Substitutions in a minibinder against a PqqD family protein

The target is a PqqD family protein from Erythrobacteraceae.

Target sequence: MELTDRVQQSSEVVAREVGGETVLLHLTEGTYFGLNPVGGRIWSFLDGQVRTLGEVCAMLVEEYEVDESEARADVLALASDLCANGLLDTVKG

Starting binder sequence: RNNRPGMELEVLGEKNLSAEEVEEMYSREEVEEILRSMGLDPERLSDEERLEYLNMYIAYRRYRARQ

Backbone model:
Amino acid sequence: MELTDRVQQSSEVVAREVGGETVLLHLTEGTYFGLNPVGGRIWSFLDGQVRTLGEVCAMLVEEYEVDESEARADVLALASDLCANGLLDTVKG
Amino acid sequence: RNNRPGMELEVLGEKNLSAEEVEEMYSREEVEEILRSMGLDPERLSDEERLEYLNMYIAYRRYRARQ
Repeated sequence: MELTDRVQQSSEVVAREVGGETVLLHLTEGTYFGLNPVGGRIWSFLDGQVRTLGEVCAMLVEEYEVDESEARADVLALASDLCANGLLDTVKG
Repeated sequence: RNNRPGMELEVLGEKNLSAEEVEEMYSREEVEEILRSMGLDPERLSDEERLEYLNMYIAYRRYRARQ
């Protein structure tokens, strides 16, 4: 995956914040997933939106004052895992 | 570095409770307290929505118990 990839939440996922963390349910597979507060913020940043992974990185750098190169690595890894589990969709043109 | 906030995706499990199982495990008051702890207003939720959110809470608690 690359920072220019456009992503959106899968329509088959229900999410809710619990104890400062986010729980995701994949409705078709019936599997629950968890994201810590930072991951949950990334998820909510996508609510009703198509965004590039570069936009996600920019949000993290601004809101969390984290190192940009580490944010890029973490975002790409997380997005890849989310896509692999059917939680995130890539959007083409 | 171990001190950096993580953002890894964690698998929490697959079990769902039916409405009947929830009724056997929780009183109505307990369900409403759980939903309010999640920032939800039970009066604004359908029965189906309450069950869905309760199952998400239970999945979260089950995961934390394994830590």

Every statement about binding here is a prediction from a modeled interface, with structures and outcomes alike computed rather than measured.

1. The first round applies G6T + L9N to a loop of the starting binder, the initial parent. Gly6 hydrogen-bonds through its backbone to target Asn36, and Leu9 lies among target Phe33, Leu35, Asp81, Leu82, Asn85 and Leu87. The variant ranks lower and is set aside. It has no reliably modeled pose. A polar amide probably suits the largely hydrophobic pocket poorly, although threonine could also strain the loop.

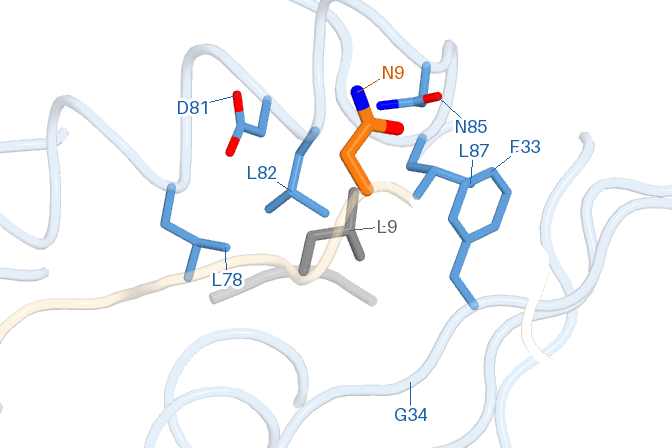
L9N laid onto the parent's pose, with the old side chain gray, the new one orange and target residues, including Phe33, Leu82 and Leu87, blue. Only one of the repeated predictions is pictured each time, with dashes for its possible hydrogen bonds; only those that persist from model to model count as bonds in the text.

2. M7K + E14P alters two loop positions. Binder Met7 sits among target Val38, Ile42, Leu60, Asp74, Val75 and Leu78, while Glu14 rests on target Thr31. Predicted affinity is lower, and the parent stays. The variant's placement is uncertain. Burying a lysine charge among aliphatic groups is a plausible cost, but the proline may contribute too.

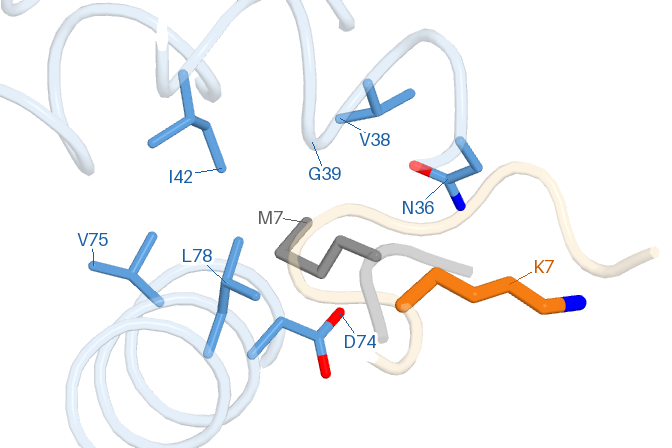
M7K near target Val38, Ile42, Val75 and Leu78.

3. E14H alone replaces the glutamate lying against target Thr31. The substitution is predicted to be harmless but brings no advantage, so it is not kept. Histidine maintains the packing and hydrogen-bonds to that threonine, and binder Met38 gains contact with target Arg16. Position 14 apparently does not need a negative charge.

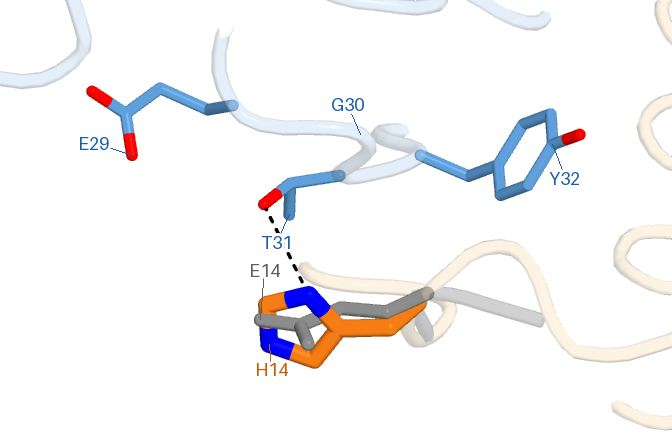
E14H beside target Glu29, Thr31 and Tyr32.

4. L12R + Y60V changes the binder's strand and third helix. Leu12 pairs its backbone with target Tyr32 and contacts target Val23, Tyr32, Phe33 and Gly34, while Tyr60 touches target Val18. The pair is predicted to be harmful and is dropped. No dependable pose emerges. Arginine may be ill suited to this nonpolar patch, and valine may be too short to replace the ring.

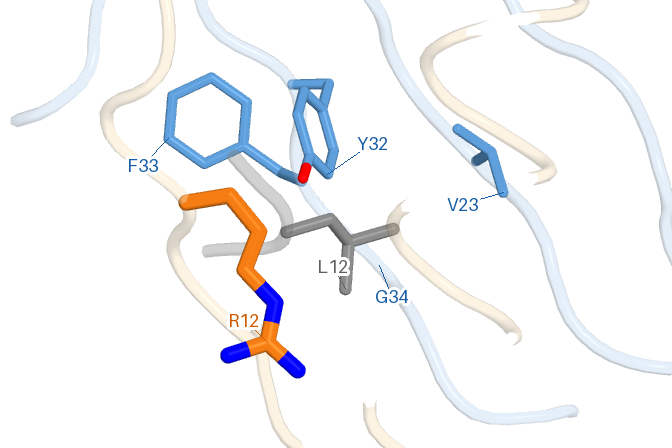
L12R with target Val23, Tyr32, Phe33 and Gly34.

5. R1S + Y60L replaces the binder's terminal Arg1, which has no steady partner, and Tyr60, which lies on target Val18. The variant ranks higher and becomes the parent. Ser1 contacts target Glu70 and forms a backbone hydrogen bond to it, while Leu60 reaches target Val23 as well as Val18. Leucine plausibly fits these valines better than tyrosine does, but either substitution could supply the gain.

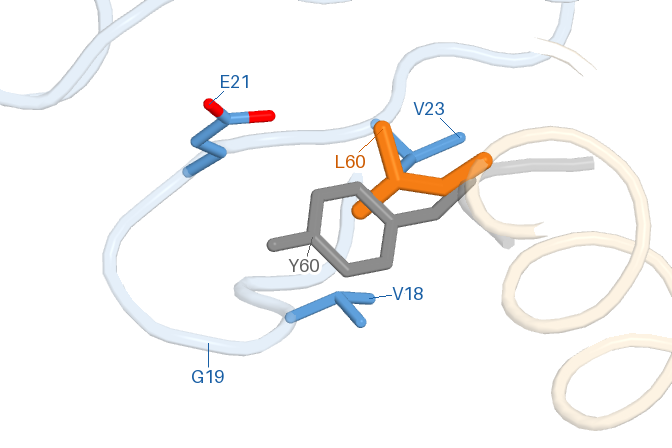
Y60L near target Val18, Glu21 and Val23.

6. E14P is made alone, in a parent whose Glu14 both touches and hydrogen-bonds to target Thr31. Predicted affinity is far lower, so glutamate stays. The complex cannot be modeled with confidence. Since histidine is tolerated in round 3, the likely trouble is proline's backbone, which lacks an amide hydrogen and has restricted angles just past the binder's strand.

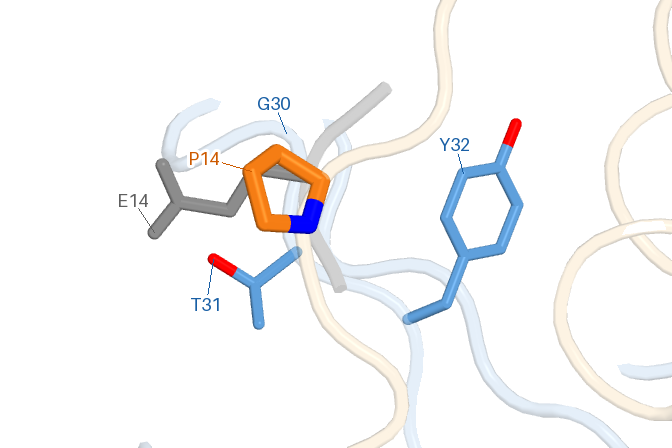
E14P beside target Gly30, Thr31 and Tyr32.

7. L40A + R64E changes a loop leucine that rests on target Arg16 and a third-helix arginine that forms a salt bridge with target Glu21. The variant ranks far lower and is discarded. Its binding geometry is unresolved. Charge reversal would set two carboxylates close together, and alanine would offer the target arginine less surface, so both may cost something.

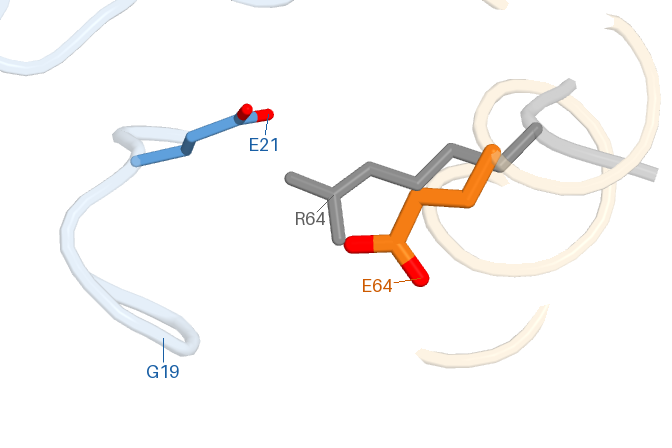
R64E near target Gly19 and Glu21.

8. L12F puts an aromatic ring in place of the strand leucine that covers target Val23 and Tyr32 through Gly34. It is predicted to be harmful, and leucine is retained. Phe12 keeps the same partners, but binder Gly13 loses its backbone bond to target Tyr32, and binder Glu14 leaves target Thr31. The bulkier side chain seems to fit only by displacing the neighboring backbone.

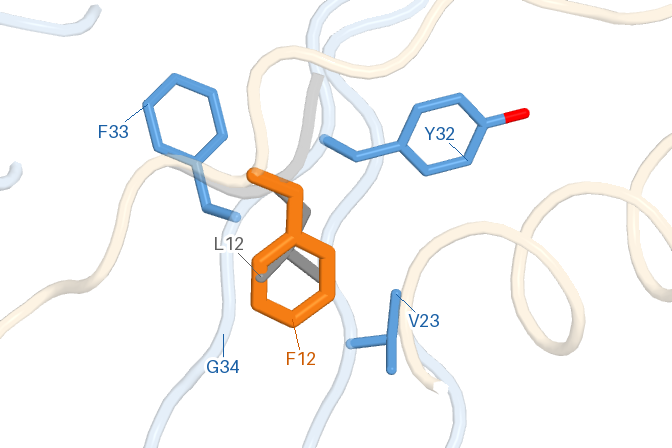
L12F with target Val23, Tyr32, Phe33 and Gly34.

9. L12V + M56K shortens the same leucine and replaces Met56 of the third helix, which contacts target Ala15, Arg16, Val23, Leu24 and Tyr32. Predicted affinity is much lower, leaving the parent unchanged. No trustworthy pose is available. Lysine would bring positive charge into a mostly nonpolar site beside an arginine, but its effect cannot be separated from that of valine.

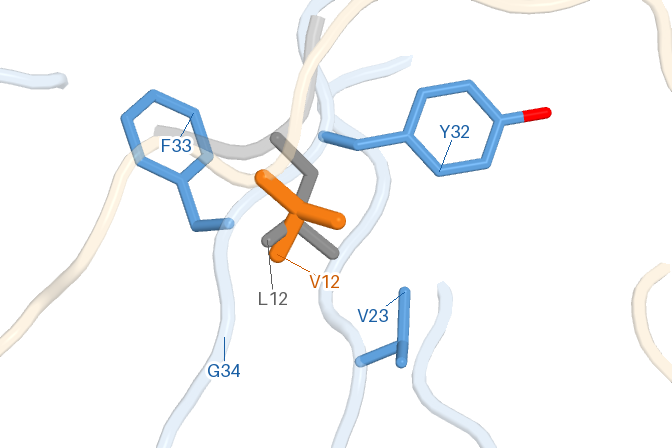
L12V near target Val23, Tyr32 and Phe33.

10. L12Y + Q67R varies Leu12, on the target strand around Phe33, together with the binder's last residue, which has no lasting target contact. The variant ranks lower and is not kept. Tyr12 preserves the leucine's contacts and adds a hydrogen bond to target Glu21, while Arg67 remains free. However, binder Met56 and Arg64 lose their packing against target Arg16 and Glu21, respectively. As with phenylalanine, a large ring may unsettle nearby contacts.

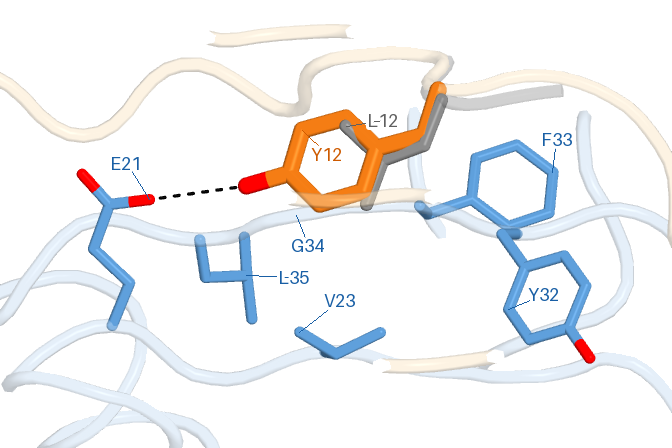
L12Y among target Glu21, Val23, Tyr32 and Phe33.

11. G13F adds a side chain to the strand glycine whose backbone pairs with target Tyr32. The substitution is predicted to be harmful, and glycine stays. Phe13 loses that bond and finds no stable partner. Binder Leu12 also parts from target Val23, and binder Glu14 from target Thr31, although binder Leu60 gains target Glu21. Glycine's small size or backbone freedom probably helps the strands lie together.

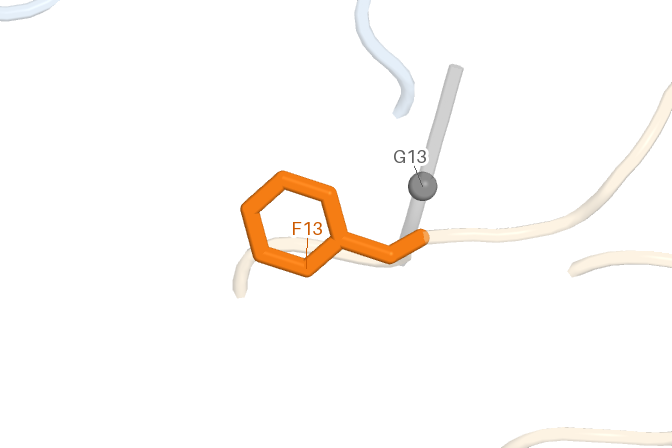
G13F, with no target residue close enough to be drawn.

12. V11F + L12V changes adjacent strand residues. Val11 touches target Phe33, and Leu12 spans target Val23 and Tyr32 through Gly34. Predicted affinity is lower, so neither is adopted. Phe11 adds target Thr31, and binder Lys15 engages target Gly30 and Tyr32, but Val12 no longer reaches target Val23 or Gly34. Binder Glu14 and Met56 also lose target Thr31 and Ala15, respectively. Valine may be too short, though the new ring could share responsibility.

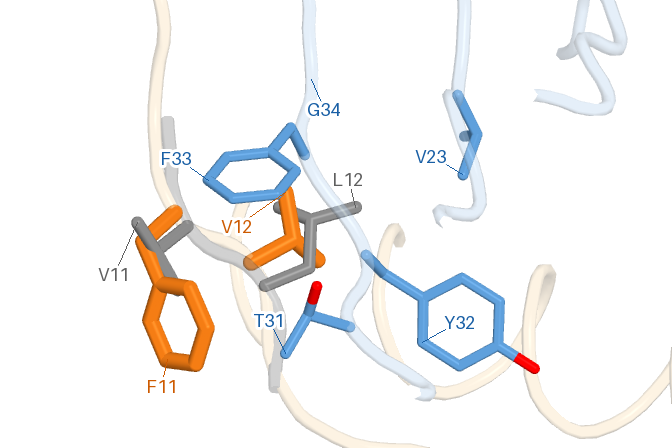
V11F + L12V alongside target Val23, Thr31, Tyr32 and Phe33.

13. E14H + R64E replaces the loop glutamate bonded to target Thr31 and the helix arginine paired with target Glu21. The variant ranks far lower and is dropped. His14 still hydrogen-bonds to the threonine, whereas Glu64 has no steady contact. Because E14H is harmless on the earlier parent, exchanging a salt bridge for like charges is the likelier cause, consistent with round 7.

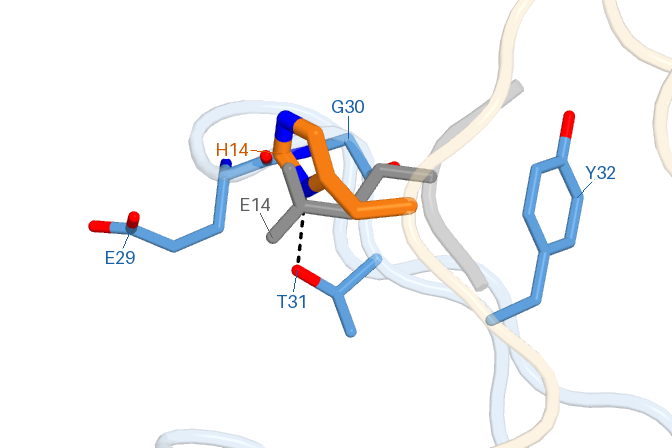
E14H near target Glu29, Gly30, Thr31 and Tyr32.

14. V31R changes a valine in the binder's second helix that makes no persistent contact with the target. It is predicted to be helpful, and this variant becomes the parent. Arg31 makes no such contact either, so the contacts do not explain the gain. Arginine's greater helix propensity, or distant attraction to the acidic target, might contribute.

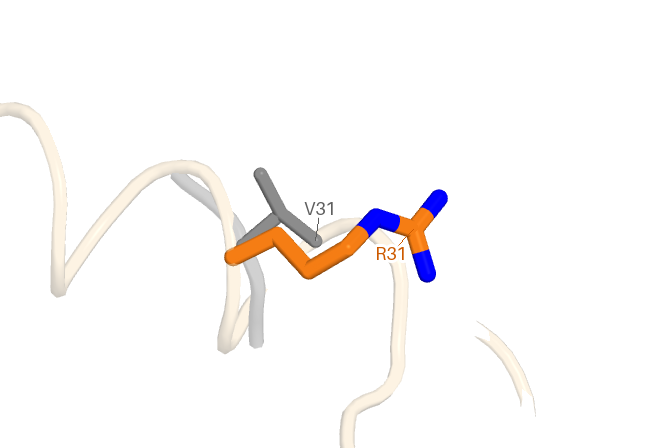
V31R, with no target residue near enough to appear.

15. L12V + R64H alters the strand leucine over target Val23 and Tyr32 through Gly34, along with the arginine bridging to target Glu21. The combination is predicted to be very harmful and is not retained. Val12 again falls short of target Val23 and Gly34, and His64 offers a hydrogen bond in place of the salt bridge. Binder Pro5, Met38 and Met56 lose target Val38, Arg16 and Val14, respectively. Thinner packing and a mostly neutral histidine probably both count.

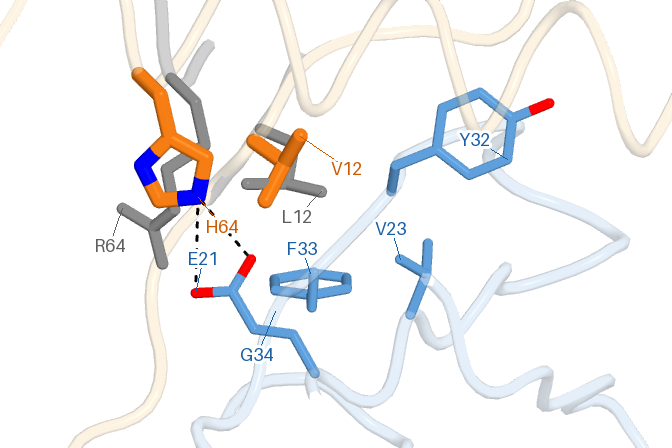
L12V + R64H with target Glu21, Val23, Tyr32 and Phe33.

16. P5S + G13M replaces a loop proline resting on target Val38 and the glycine paired with target Tyr32. The variant ranks lower, and the parent stands. Ser5 only grazes target Asn36, while Met13 keeps the backbone bond and lies against the tyrosine. Binder Tyr53 gains a hydrogen bond to target Arg16, but binder Glu14 and Met56 lose target Thr31 and Ala15, respectively. A side chain at position 13 may again disturb its neighbors, or serine may loosen the loop.

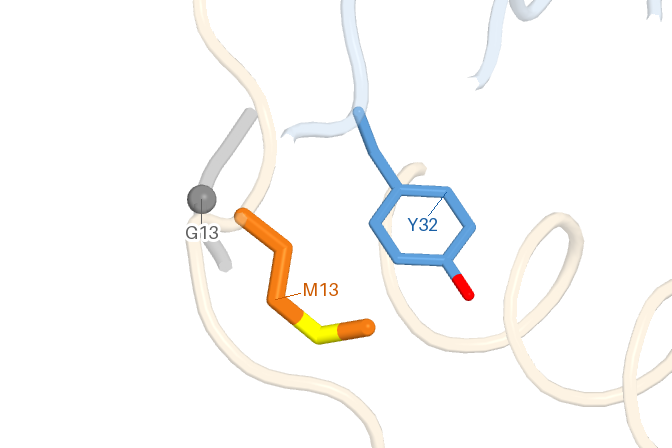
G13M beside target Tyr32.

17. K15S shortens a loop lysine that only brushes target Tyr32. Predicted affinity is about the same, and the substitution is not carried forward. Ser15 contacts the tyrosine and makes a backbone hydrogen bond to it, and binder Gly39 bonds to target Arg16. These gains are perhaps offset as binder Arg4 and Pro5 lose packing on target Glu70 and Val38, and binder Glu14 loses its bond to target Thr31.

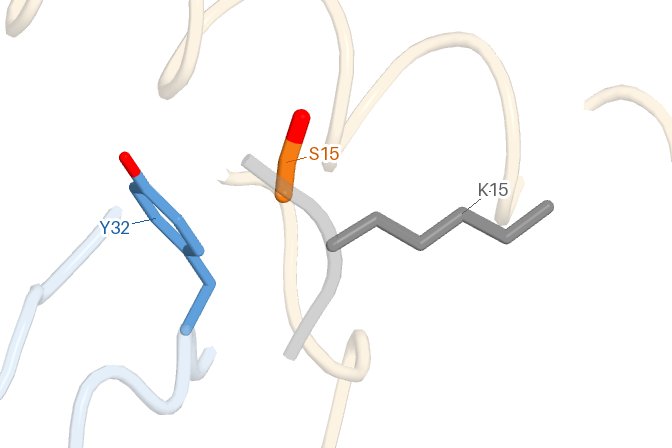
K15S beside target Tyr32.

18. K15L + E52M replaces that lysine, at the edge of target Tyr32, and a third-helix glutamate lying against target Leu25. Predicted affinity is far higher, and both substitutions are kept. Leu15 settles against the tyrosine with a backbone hydrogen bond, and Met52 covers target Val14 as well as Leu25. Binder Leu12 loses target Val23, and binder Glu14 loses target Thr31. Replacing charges with nonpolar groups on hydrophobic surface probably outweighs those losses, though neither substitution is tested alone.

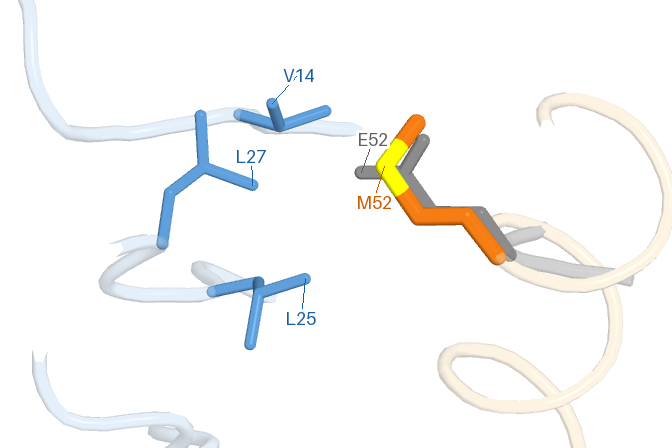
E52M near target Val14, Leu25 and Leu27.

The best design overall carries R1S + K15L + V31R + E52M + Y60L. It ranks far higher than the starting binder, and its interface is modeled with confidence.

Final binder sequence: SNNRPGMELEVLGELNLSAEEVEEMYSREEREEILRSMGLDPERLSDEERLMYLNMYIALRRYRARQ

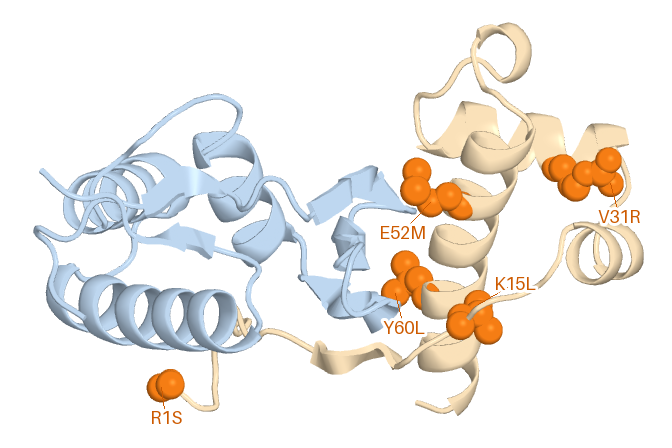
The whole final complex, with the target pale blue, the binder pale orange and side chains that differ from the start as orange spheres.

The predictions favor a binder whose residues 10 to 13 pair with the target strand at Tyr32 and Gly34, with hydrophobic contacts on both sides. On one side, binder Met7 and Leu9 fill largely nonpolar pockets. On the other, binder Met52, Met56 and Leu60 cover target Val14, Val18, Val23 and Leu25, while binder Leu15 meets target Tyr32 and binder Leu40 meets target Arg16. Among the residues tried, the binder fares best with leucine at 12, glycine at 13 and arginine at 64, opposite target Glu21. Arginine is also favored at binder position 31, outside the interface.

The predictions argue most directly against proline at binder position 14 and phenylalanine at 12 or 13. Paired substitutions further suggest avoiding charged or strongly polar side chains at 7, 9, 12 and 56, valine or tyrosine at 12, and any loss of positive charge at 64. An added hydrogen bond does not reliably raise predicted affinity. The favored designs extend nonpolar packing while keeping the strand pairing and the salt bridge to target Glu21 intact.